# A Minibinder at the Surface of a DUF3786 Domain

The starting design is an 82-residue minibinder that lays a helix, a strand and a loop against its target, a DUF3786 domain-containing protein from a Candidatus Bathyarchaeota archaeon. All structures and binding outcomes here are computer predictions, not measurements.

Target sequence: MSKLKSDVVRALEGLYKSYERVGGGRIAFYTGDVDAATIYYRPVYMGFLLGFERLHEFSTIIEYTDDIKYKASRAYCKISLSPGVKRRFEIECLDDDLRSLINYSLSEKLQEAKPEILLIDPTVGLAENNIVVLARKYTGMGLKFNKDICSIYKLVIDTAKVIRRWMQA

Starting binder sequence: MNLEDILLIELAEKRGADVHFLIEIDDDDLDFDEIDKLDSVTVSGFRKKDGKIKLVKKTIKVPKNFKEYPNEYVFKELDLLD

In silico complex, binder last:
């Protein structure tokens, strides 16, 4: 296992029950929480005209049954941190009630984690009856790395819980 | 449009970038520092020019010195700078 993935596993110590490598360059973290049973991690490498950087991607999959497909298919949200000095979160959801619930339930976790993007997408993954929750974040070094990794991991878990609560309403 | 397309477009908008790419390493034991041990990698590219967006995904062979010059090789292989 690469040094980077080992560092992520160490940063999350105590926040999962077990983990394993699952192919596709991903680690699966088994949380022991039925609402977000498995959190996936992978690094993503990104190039610009003048720069080369690494993002940390955490994701989970929420499965739902056909009986709530009409509602669950409307679980699209994009939350992003605006560029510039006054960085604010922009919450764009297809469903207004979901947008309000995310704003009410996740504002503090968003401010702590400061992801570059948090995406909730019922059409992603190509598997029917799935909602993907995915976040990508830059991290600092040393102790800041551990804090950044923990915050984004927890954000993905909490987002999954919000989506499940919304689906049951 | 799939998830990776959405993420490529969103990142470009946030950075004000007219061109960029992502590299996916589909190996459980390797990361970018050891990318020269791989035969190939999958890259996804974005370009915006004159209001038109180009999205391209390609599996490329890992050239010699890829780790030192990833941008040059990927921009060339995906034809992103025309």
């Amino acid at each position: 296992m690469s040094k980077l993935k080992s560092d992520v596993v160490r940063a999350l110590e105590g926040l999962y029950k077990s983990y394993e490598r699952v192919g596709g360059g991903r680690i699966a973290f088994y949380t022991g929480d039925v609402d977000a049973a498995t959190i996936y991690y992978r690094p993503v490498y990104m190039g610009f005209l003048l720069g080369f950087e690494r993002l940390h991607e955490f994701s989970t999959i929420i499965e739902y049954t056909d009986d709530i497909k009409y509602k669950a298919s409307r679980a699209y949200c994009k939350i992003s941190l605006s560029p510039g000095v006054k960085r604010r979160f922009e919450i764009e959801c297809l469903d207004d009630d979901l947008r309000s619930l995310i704003n009410y339930s996740l504002s503090e976790k968003l401010q702590e984690a400061k992801p570059e993007i948090l995406l909730i997408d019922p059409t992603v993954g190509l598997a029917e009856n799935n909602i993907v929750v995915l976040a990508r974040k830059y991290t600092g070094m040393g102790l800041k790395f551990n804090k950044d990794i923990c915050s984004i991991y927890k954000l993905v878990i909490d987002t999954a819980k919000v989506i499940r609560r919304w689906m049951q309403a | 449009m799939n998830l990776e397309d959405i993420l490529l477009i969103e990142l470009a908008e946030k950075r004000g970038a007219d061109v960029h790419f992502l590299i996916e390493i589909d190996d459980d034991d390797l990361d970018f520092d050891e990318i020269d041990k791989l035969d190939s990698v999958t890259v996804s590219g974005f370009r915006k020019k004159d209001g038109k967006i180009k999205l391209v995904k390609k599996t490329i062979k890992v050239p010699k010195n890829f780790k030192e010059y990833p941008n040059e090789y990927v921009f060339k292989e995906l034809d992103l700078l025309d």

The binder's first helix crosses the target's strands, setting L7 against target I117, L119, L134 and R136. Its first strand pairs with the target backbone at Y45 and G47. The acidic loop that follows reaches the target's N-terminus and R21, while the second helix rests near target F48 and F52. Each round alters the best design so far and is compared with it.

## Round 1: L11Q + R15Y

The binder's first helix is changed by L11Q + R15Y, and predicted binding improves. Glutamine 11 keeps leucine's contact with target M46. Tyrosine 15 stays against target F48, but trades arginine's salt bridge to E53 and hydrogen bond to Y138 for a hydrogen bond to E116. Side chains that combine packing with neutral polar groups may suit this mixed surface, though neither change can be credited alone. Both are carried forward.

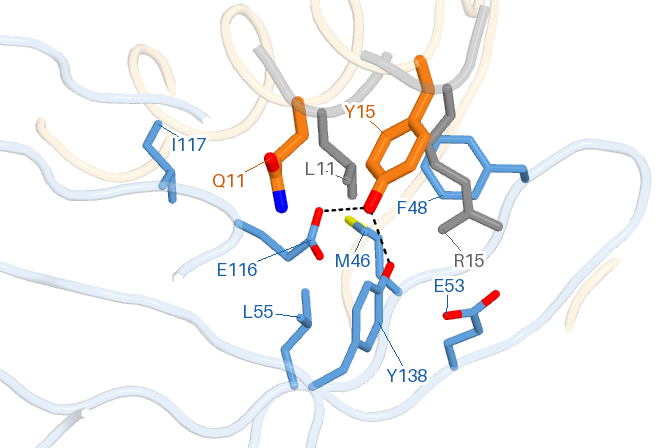
L11Q + R15Y near target M46, F48, E53 and E116, with old side chains gray, new ones orange and target residues blue. In every panel, a dashed line is a polar contact in that particular model; the text follows the consensus of the predictions, so the two can differ.

## Round 2: L7E

L7E weakens predicted binding. Glutamate forms a salt bridge with target R136, but gives up leucine's contacts with L119 and L134 and sits near the like-charged E57. Binder E4 also loses its salt bridges to target R42 and R136. The new ion pair apparently cannot repay these losses, and leucine stays.

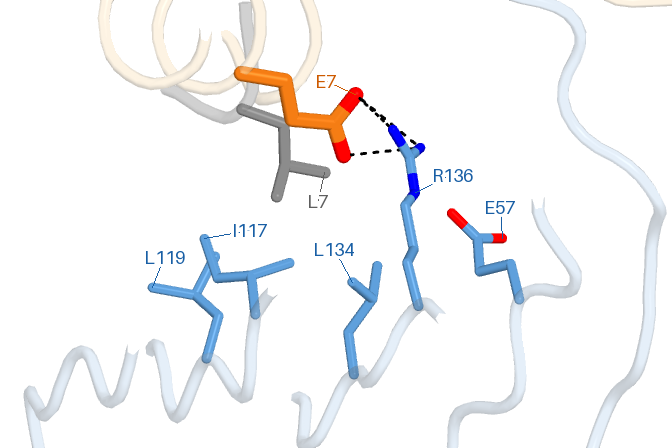
L7E beside target E57, L119, L134 and R136.

## Round 3: L3M + L30P

The L3M + L30P variant is predicted to bind far more weakly than the best design so far. In the first helix, methionine 3 keeps target V124 and exchanges D121 for V132 and L134. In the loop, leucine 30 only grazes the target, and proline makes no lasting contact. Nearby binder D26 and D28 lose contacts with target G24 and G25. Proline may distort the loop, but its effect cannot be separated from methionine's. Neither is kept.

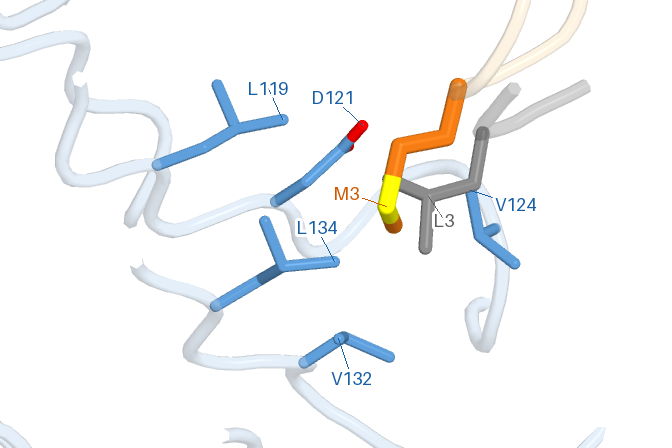
L3M among target D121, V124, V132 and L134.

## Round 4: H20M

The binder's first strand receives H20M, which enhances modelled binding. Methionine touches the same target residues as histidine, M46 and F48, and its flexible, nonpolar chain plausibly fits them better. Elsewhere, binder Q11 gains a hydrogen bond to target R136, and binder Y15 meets target Y138. H20M is carried forward.

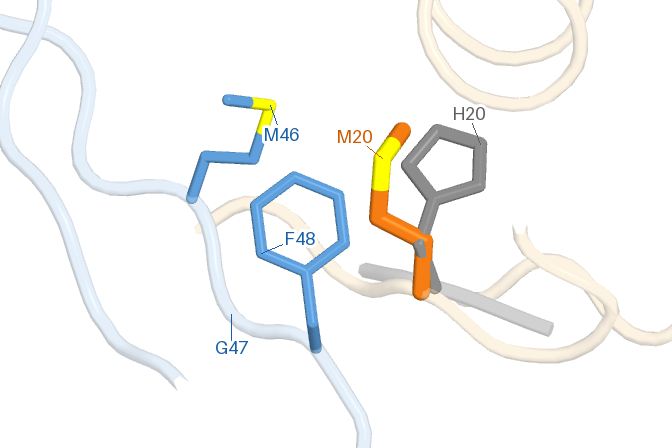
H20M against target M46 and F48.

## Round 5: D28H + N71Q

D28H + N71Q has essentially no effect on predicted binding. Histidine 28 remains against target R21 and adds hydrogen bonds to the backbone of S2 and V22, but binder D26 and D31 each lose a contact. In the second helix, glutamine 71 preserves asparagine's hydrogen bonds to the backbone of target F48 and G51. Gains and losses in the loop may cancel, and the pair is set aside.

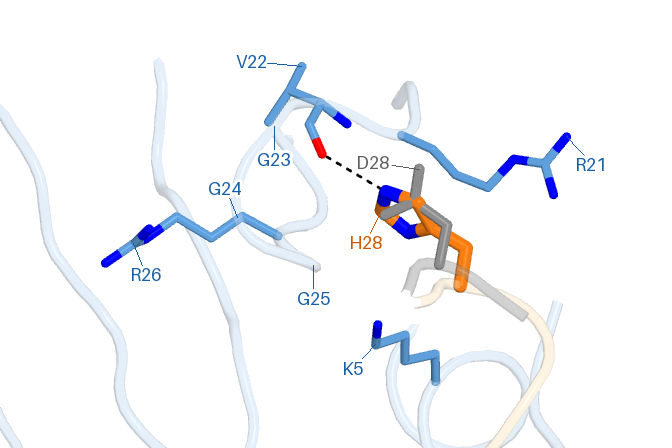
D28H near target R21, V22, G25 and R26.

## Round 6: L3I + L22M

With L3I + L22M, computed binding is on par with that of the best design so far. Isoleucine 3 shifts from target V124 to D121 and V132, while methionine 22, on the strand, retains target V44 and M46. Both positions remain hydrophobic, which may explain the tolerance. Neither change is adopted.

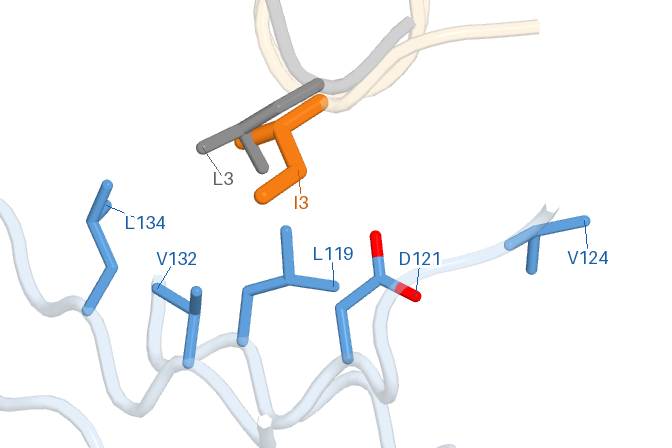
L3I near target D121, V124 and V132.

## Round 7: F21I

The strand is changed by F21I, and predicted binding is impaired. The backbone pairing with target G47 survives, but isoleucine loses the contact that phenylalanine makes with target F52. A shorter, branched side chain probably cannot replace this meeting of aromatic rings. Phenylalanine stays.

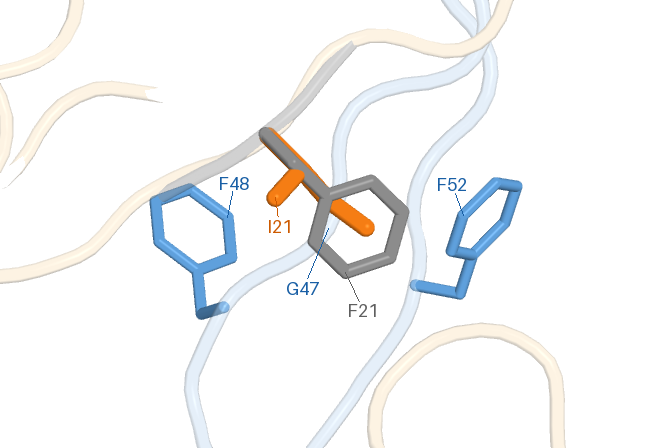
F21I beside target G47 and F52.

## Round 8: L7N + E10L

L7N + E10L lowers predicted affinity. Asparagine 7 touches only target R136, abandoning I117, L119 and L134. One helical turn along, leucine 10 still lies against target K78 and I117 but cannot form glutamate's salt bridge to the lysine. Either loss could matter, and the first echoes L7E. Both changes are dropped.

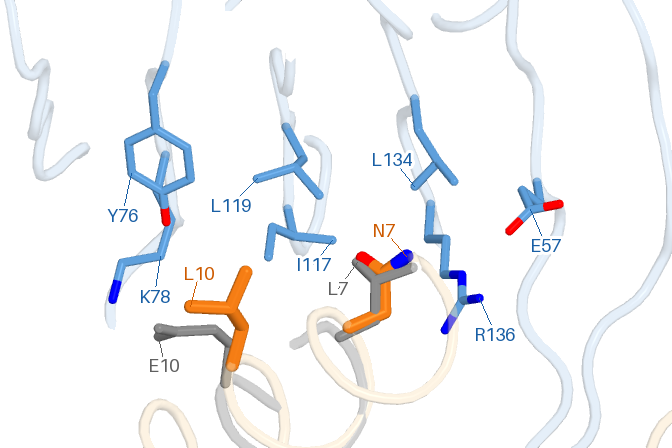
L7N + E10L facing target K78, I117, L119, L134 and R136.

## Round 9: Q11H + D28N

The Q11H + D28N variant is expected to bind about as well as the best design so far. Histidine 11 does what glutamine does, touching target M46 and hydrogen bonding to R136. Asparagine 28 adds hydrogen bonds to target S2, K5 and V22, while binder D26 rearranges its own. As in round 5, extra contacts at position 28 bring no net gain, and the pair is not retained.

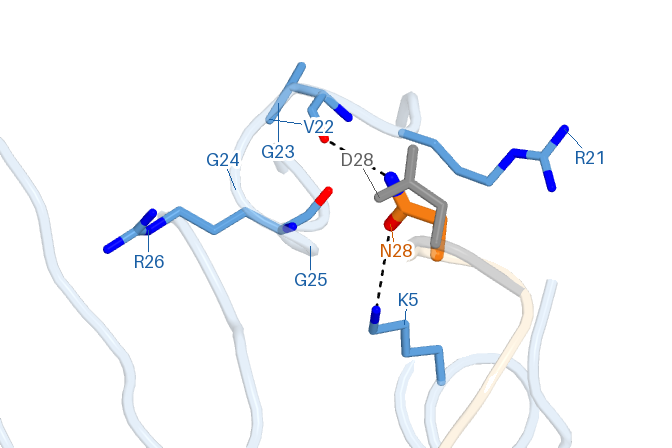
D28N near target K5, R21, V22 and G25.

## Round 10: D31W

The binder's loop takes D31W, and a large loss of predicted binding follows. Tryptophan leaves aspartate's place beside target S2 for L4 and R54. Binder D26 and D27 lose their backbone hydrogen bonds to target G25 and K5, although D26 finds another to G24. The bulky ring seems to unsettle the surrounding loop, so aspartate remains.

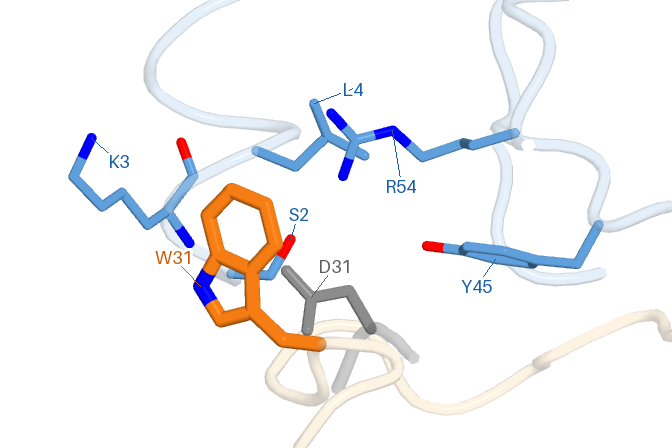
D31W near target S2, L4 and R54.

## Round 11: L22I + E24A

L22I + E24A improves modelled binding. Isoleucine 22 keeps target M46 but loses V44, and alanine 24 touches target R42 without glutamate's salt bridge. These local losses do not explain the gain. Farther along, binder D28 and D31 acquire hydrogen bonds to the backbone of target S2 and K3, so the loop may be better seated. Both changes are carried forward, their separate effects unknown.

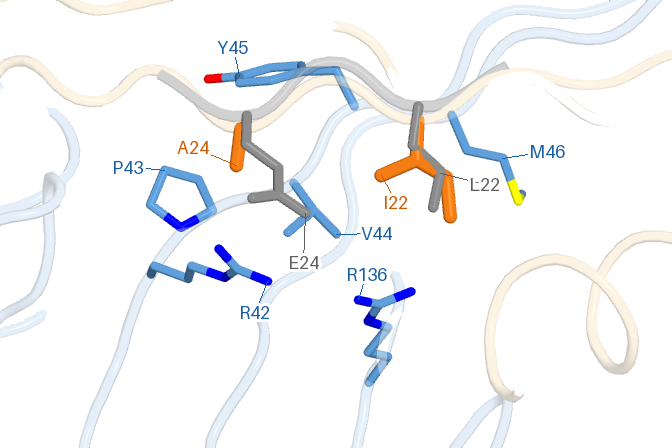
L22I + E24A along target R42, V44 and M46.

## Round 12: I6V + L30K

For I6V + L30K, predicted binding is comparable to that of the best design so far. Both positions are peripheral before and after: helix residue 6 brushes target L119 and D121, and loop residue 30 brushes target S2. Binder D31 loses hydrogen bonds to the target's N-terminus without an evident net cost. The pair is left behind.

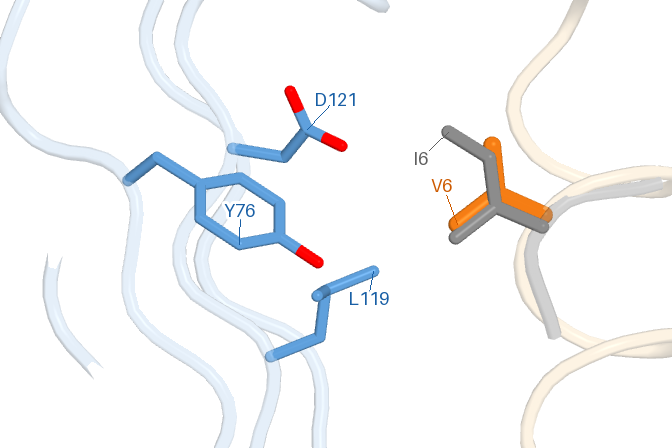
I6V near target Y76, L119 and D121.

## Round 13: L7D + F21T

The binder is changed by L7D + F21T, and predicted binding falls sharply. No reliable bound arrangement emerges, so the new contacts cannot be described. The changes remove both the leucine that meets target I117, L119 and L134 and the ring that meets target F52. Rounds 2 and 7 suggest that each removal contributes. Both are discarded.

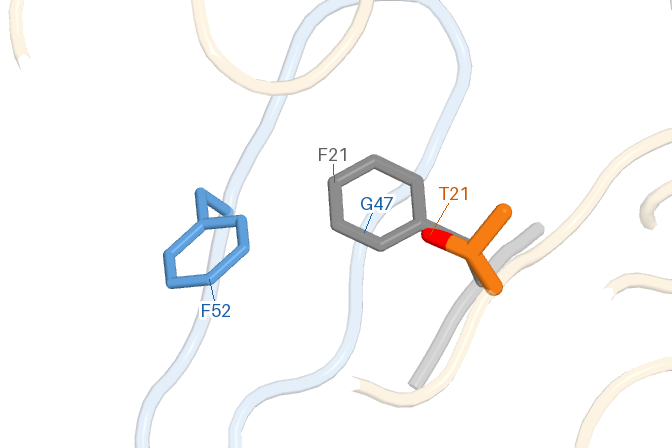
F21T with target G47 and F52.

## Round 14: E10D + L30K

E10D + L30K reduces predicted affinity. Aspartate 10 keeps the salt bridge to target K78 and the contact with I117, and lysine 30 remains marginal. Binder D31 loses backbone contacts with target K3 and L4, but that also happens in round 12 without harm. The shorter acid may fit less well, although the contacts do not settle the cause. Neither change is kept.

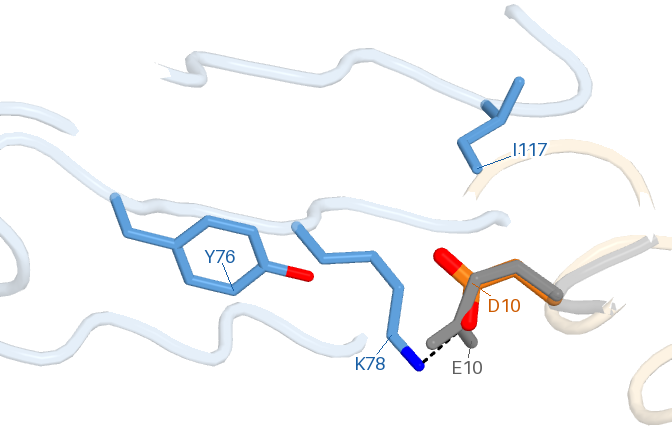
E10D beside target K78 and I117.

## Round 15: D31P

The D31P variant's computed binding is far weaker than that of the best design so far. Aspartate 31 hydrogen bonds to target S2 and the backbone of K3 and L4, whereas proline holds no stable contact. Binder D28 also loses its backbone pairing with target S2. Together with D31W, this suggests that a small polar residue here helps organize the loop. Aspartate stays.

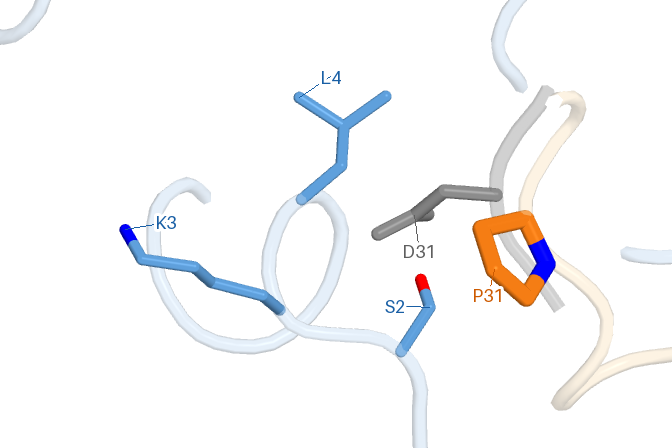
D31P beside target S2, K3 and L4.

## Round 16: A24Q + F32D

The loop receives A24Q + F32D, with a large predicted loss of binding. Glutamine 24 gains a hydrogen bond to target R42. Aspartate 32 still touches target Y45 and forms a salt bridge to R54, but loses phenylalanine's contact with F52. Placing a charge at this aromatic patch is a plausible cause, though it is not tested alone. The pair is rejected.

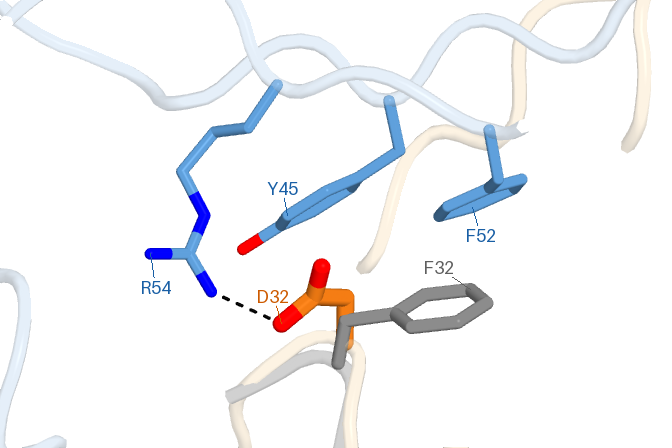
F32D near target Y45, F52 and R54.

## Round 17: L30S + N71F

L30S + N71F greatly weakens modelled binding. Serine 30, like leucine, only skims the target. Phenylalanine 71 leans against target F48 but cannot donate asparagine's hydrogen bonds to the backbone of F48 and G51. Glutamine preserves those bonds in round 5, where predicted binding holds, so their loss is the likelier explanation. Neither change is adopted.

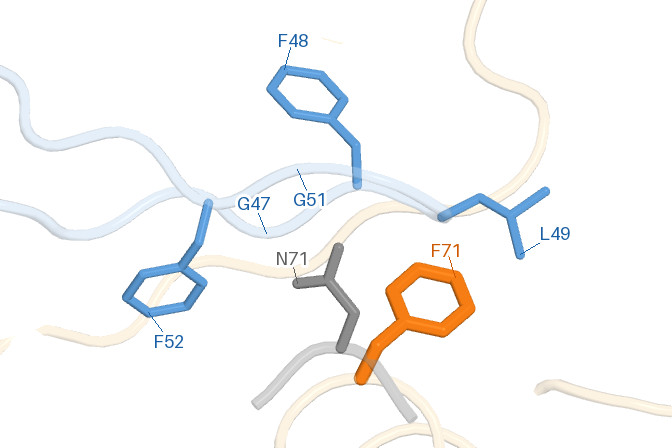
N71F beside target F48 and G51.

## Round 18: L7D + Q11D

With L7D + Q11D, predicted binding is much weaker than that of the best design so far. Aspartate 7 withdraws from leucine's partners, apart from a glancing contact with target L119. Aspartate 11 keeps target M46 and turns the hydrogen bond to R136 into a salt bridge. As in round 2, pairing with this arginine apparently cannot make up for losing the leucine. Both changes are dropped.

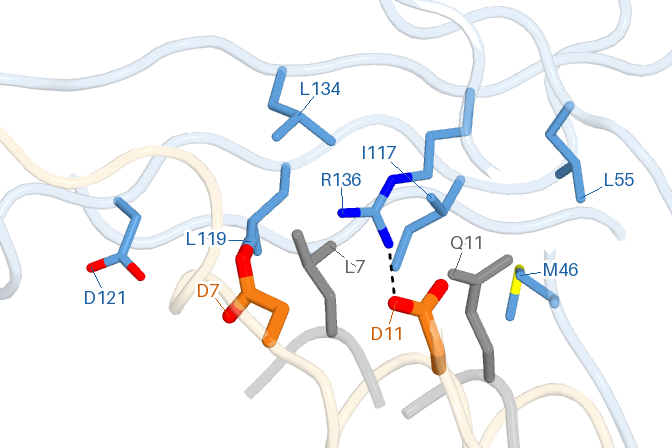
L7D + Q11D facing target M46, L119, L134 and R136.

## The final design

The best design overall comes from round 11 and carries L11Q + R15Y + H20M + L22I + E24A. It is predicted to bind far better than the start, with a confidently modelled interface.

Final binder sequence: MNLEDILLIEQAEKYGADVMFIIAIDDDDLDFDEIDKLDSVTVSGFRKKDGKIKLVKKTIKVPKNFKEYPNEYVFKELDLLD

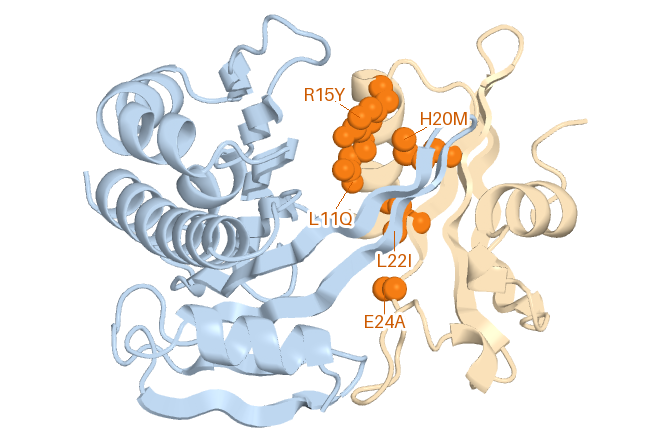
The final complex, with the target pale blue, the binder pale orange and side chains that differ from the start as orange spheres.

## What this target wants

The predictions favor a hydrophobic side chain at binder position 7, where leucine covers target I117, L119 and L134, and an aromatic ring at 21 against target F52. Methionine is preferred to histidine at 20, beside target M46 and F48. Paired changes also point, less directly, to phenylalanine at 32 and a hydrophobic residue at 22, on a strand that stays paired with target Y45 and G47.

Among polar contacts, the predictions favor aspartate at binder 31, facing the target's N-terminus. They also support, with less certainty, glutamate at 10 for target K78, an amide at 71 for the backbone of target F48 and G51, and glutamine or histidine at 11 for target R136. Tyrosine 15 and alanine 24 belong to favorable pairs. Binder positions 3, 6, 28 and 30 accept some substitutions without a net gain.

The predictions disfavor polar or acidic residues at binder 7, removal of the ring at 21, and tryptophan or proline at 31. Proline at 30, aspartate at 32 and phenylalanine at 71 are also suspect. Whenever a new salt bridge comes at the expense of hydrophobic packing in these variants, predicted binding falls.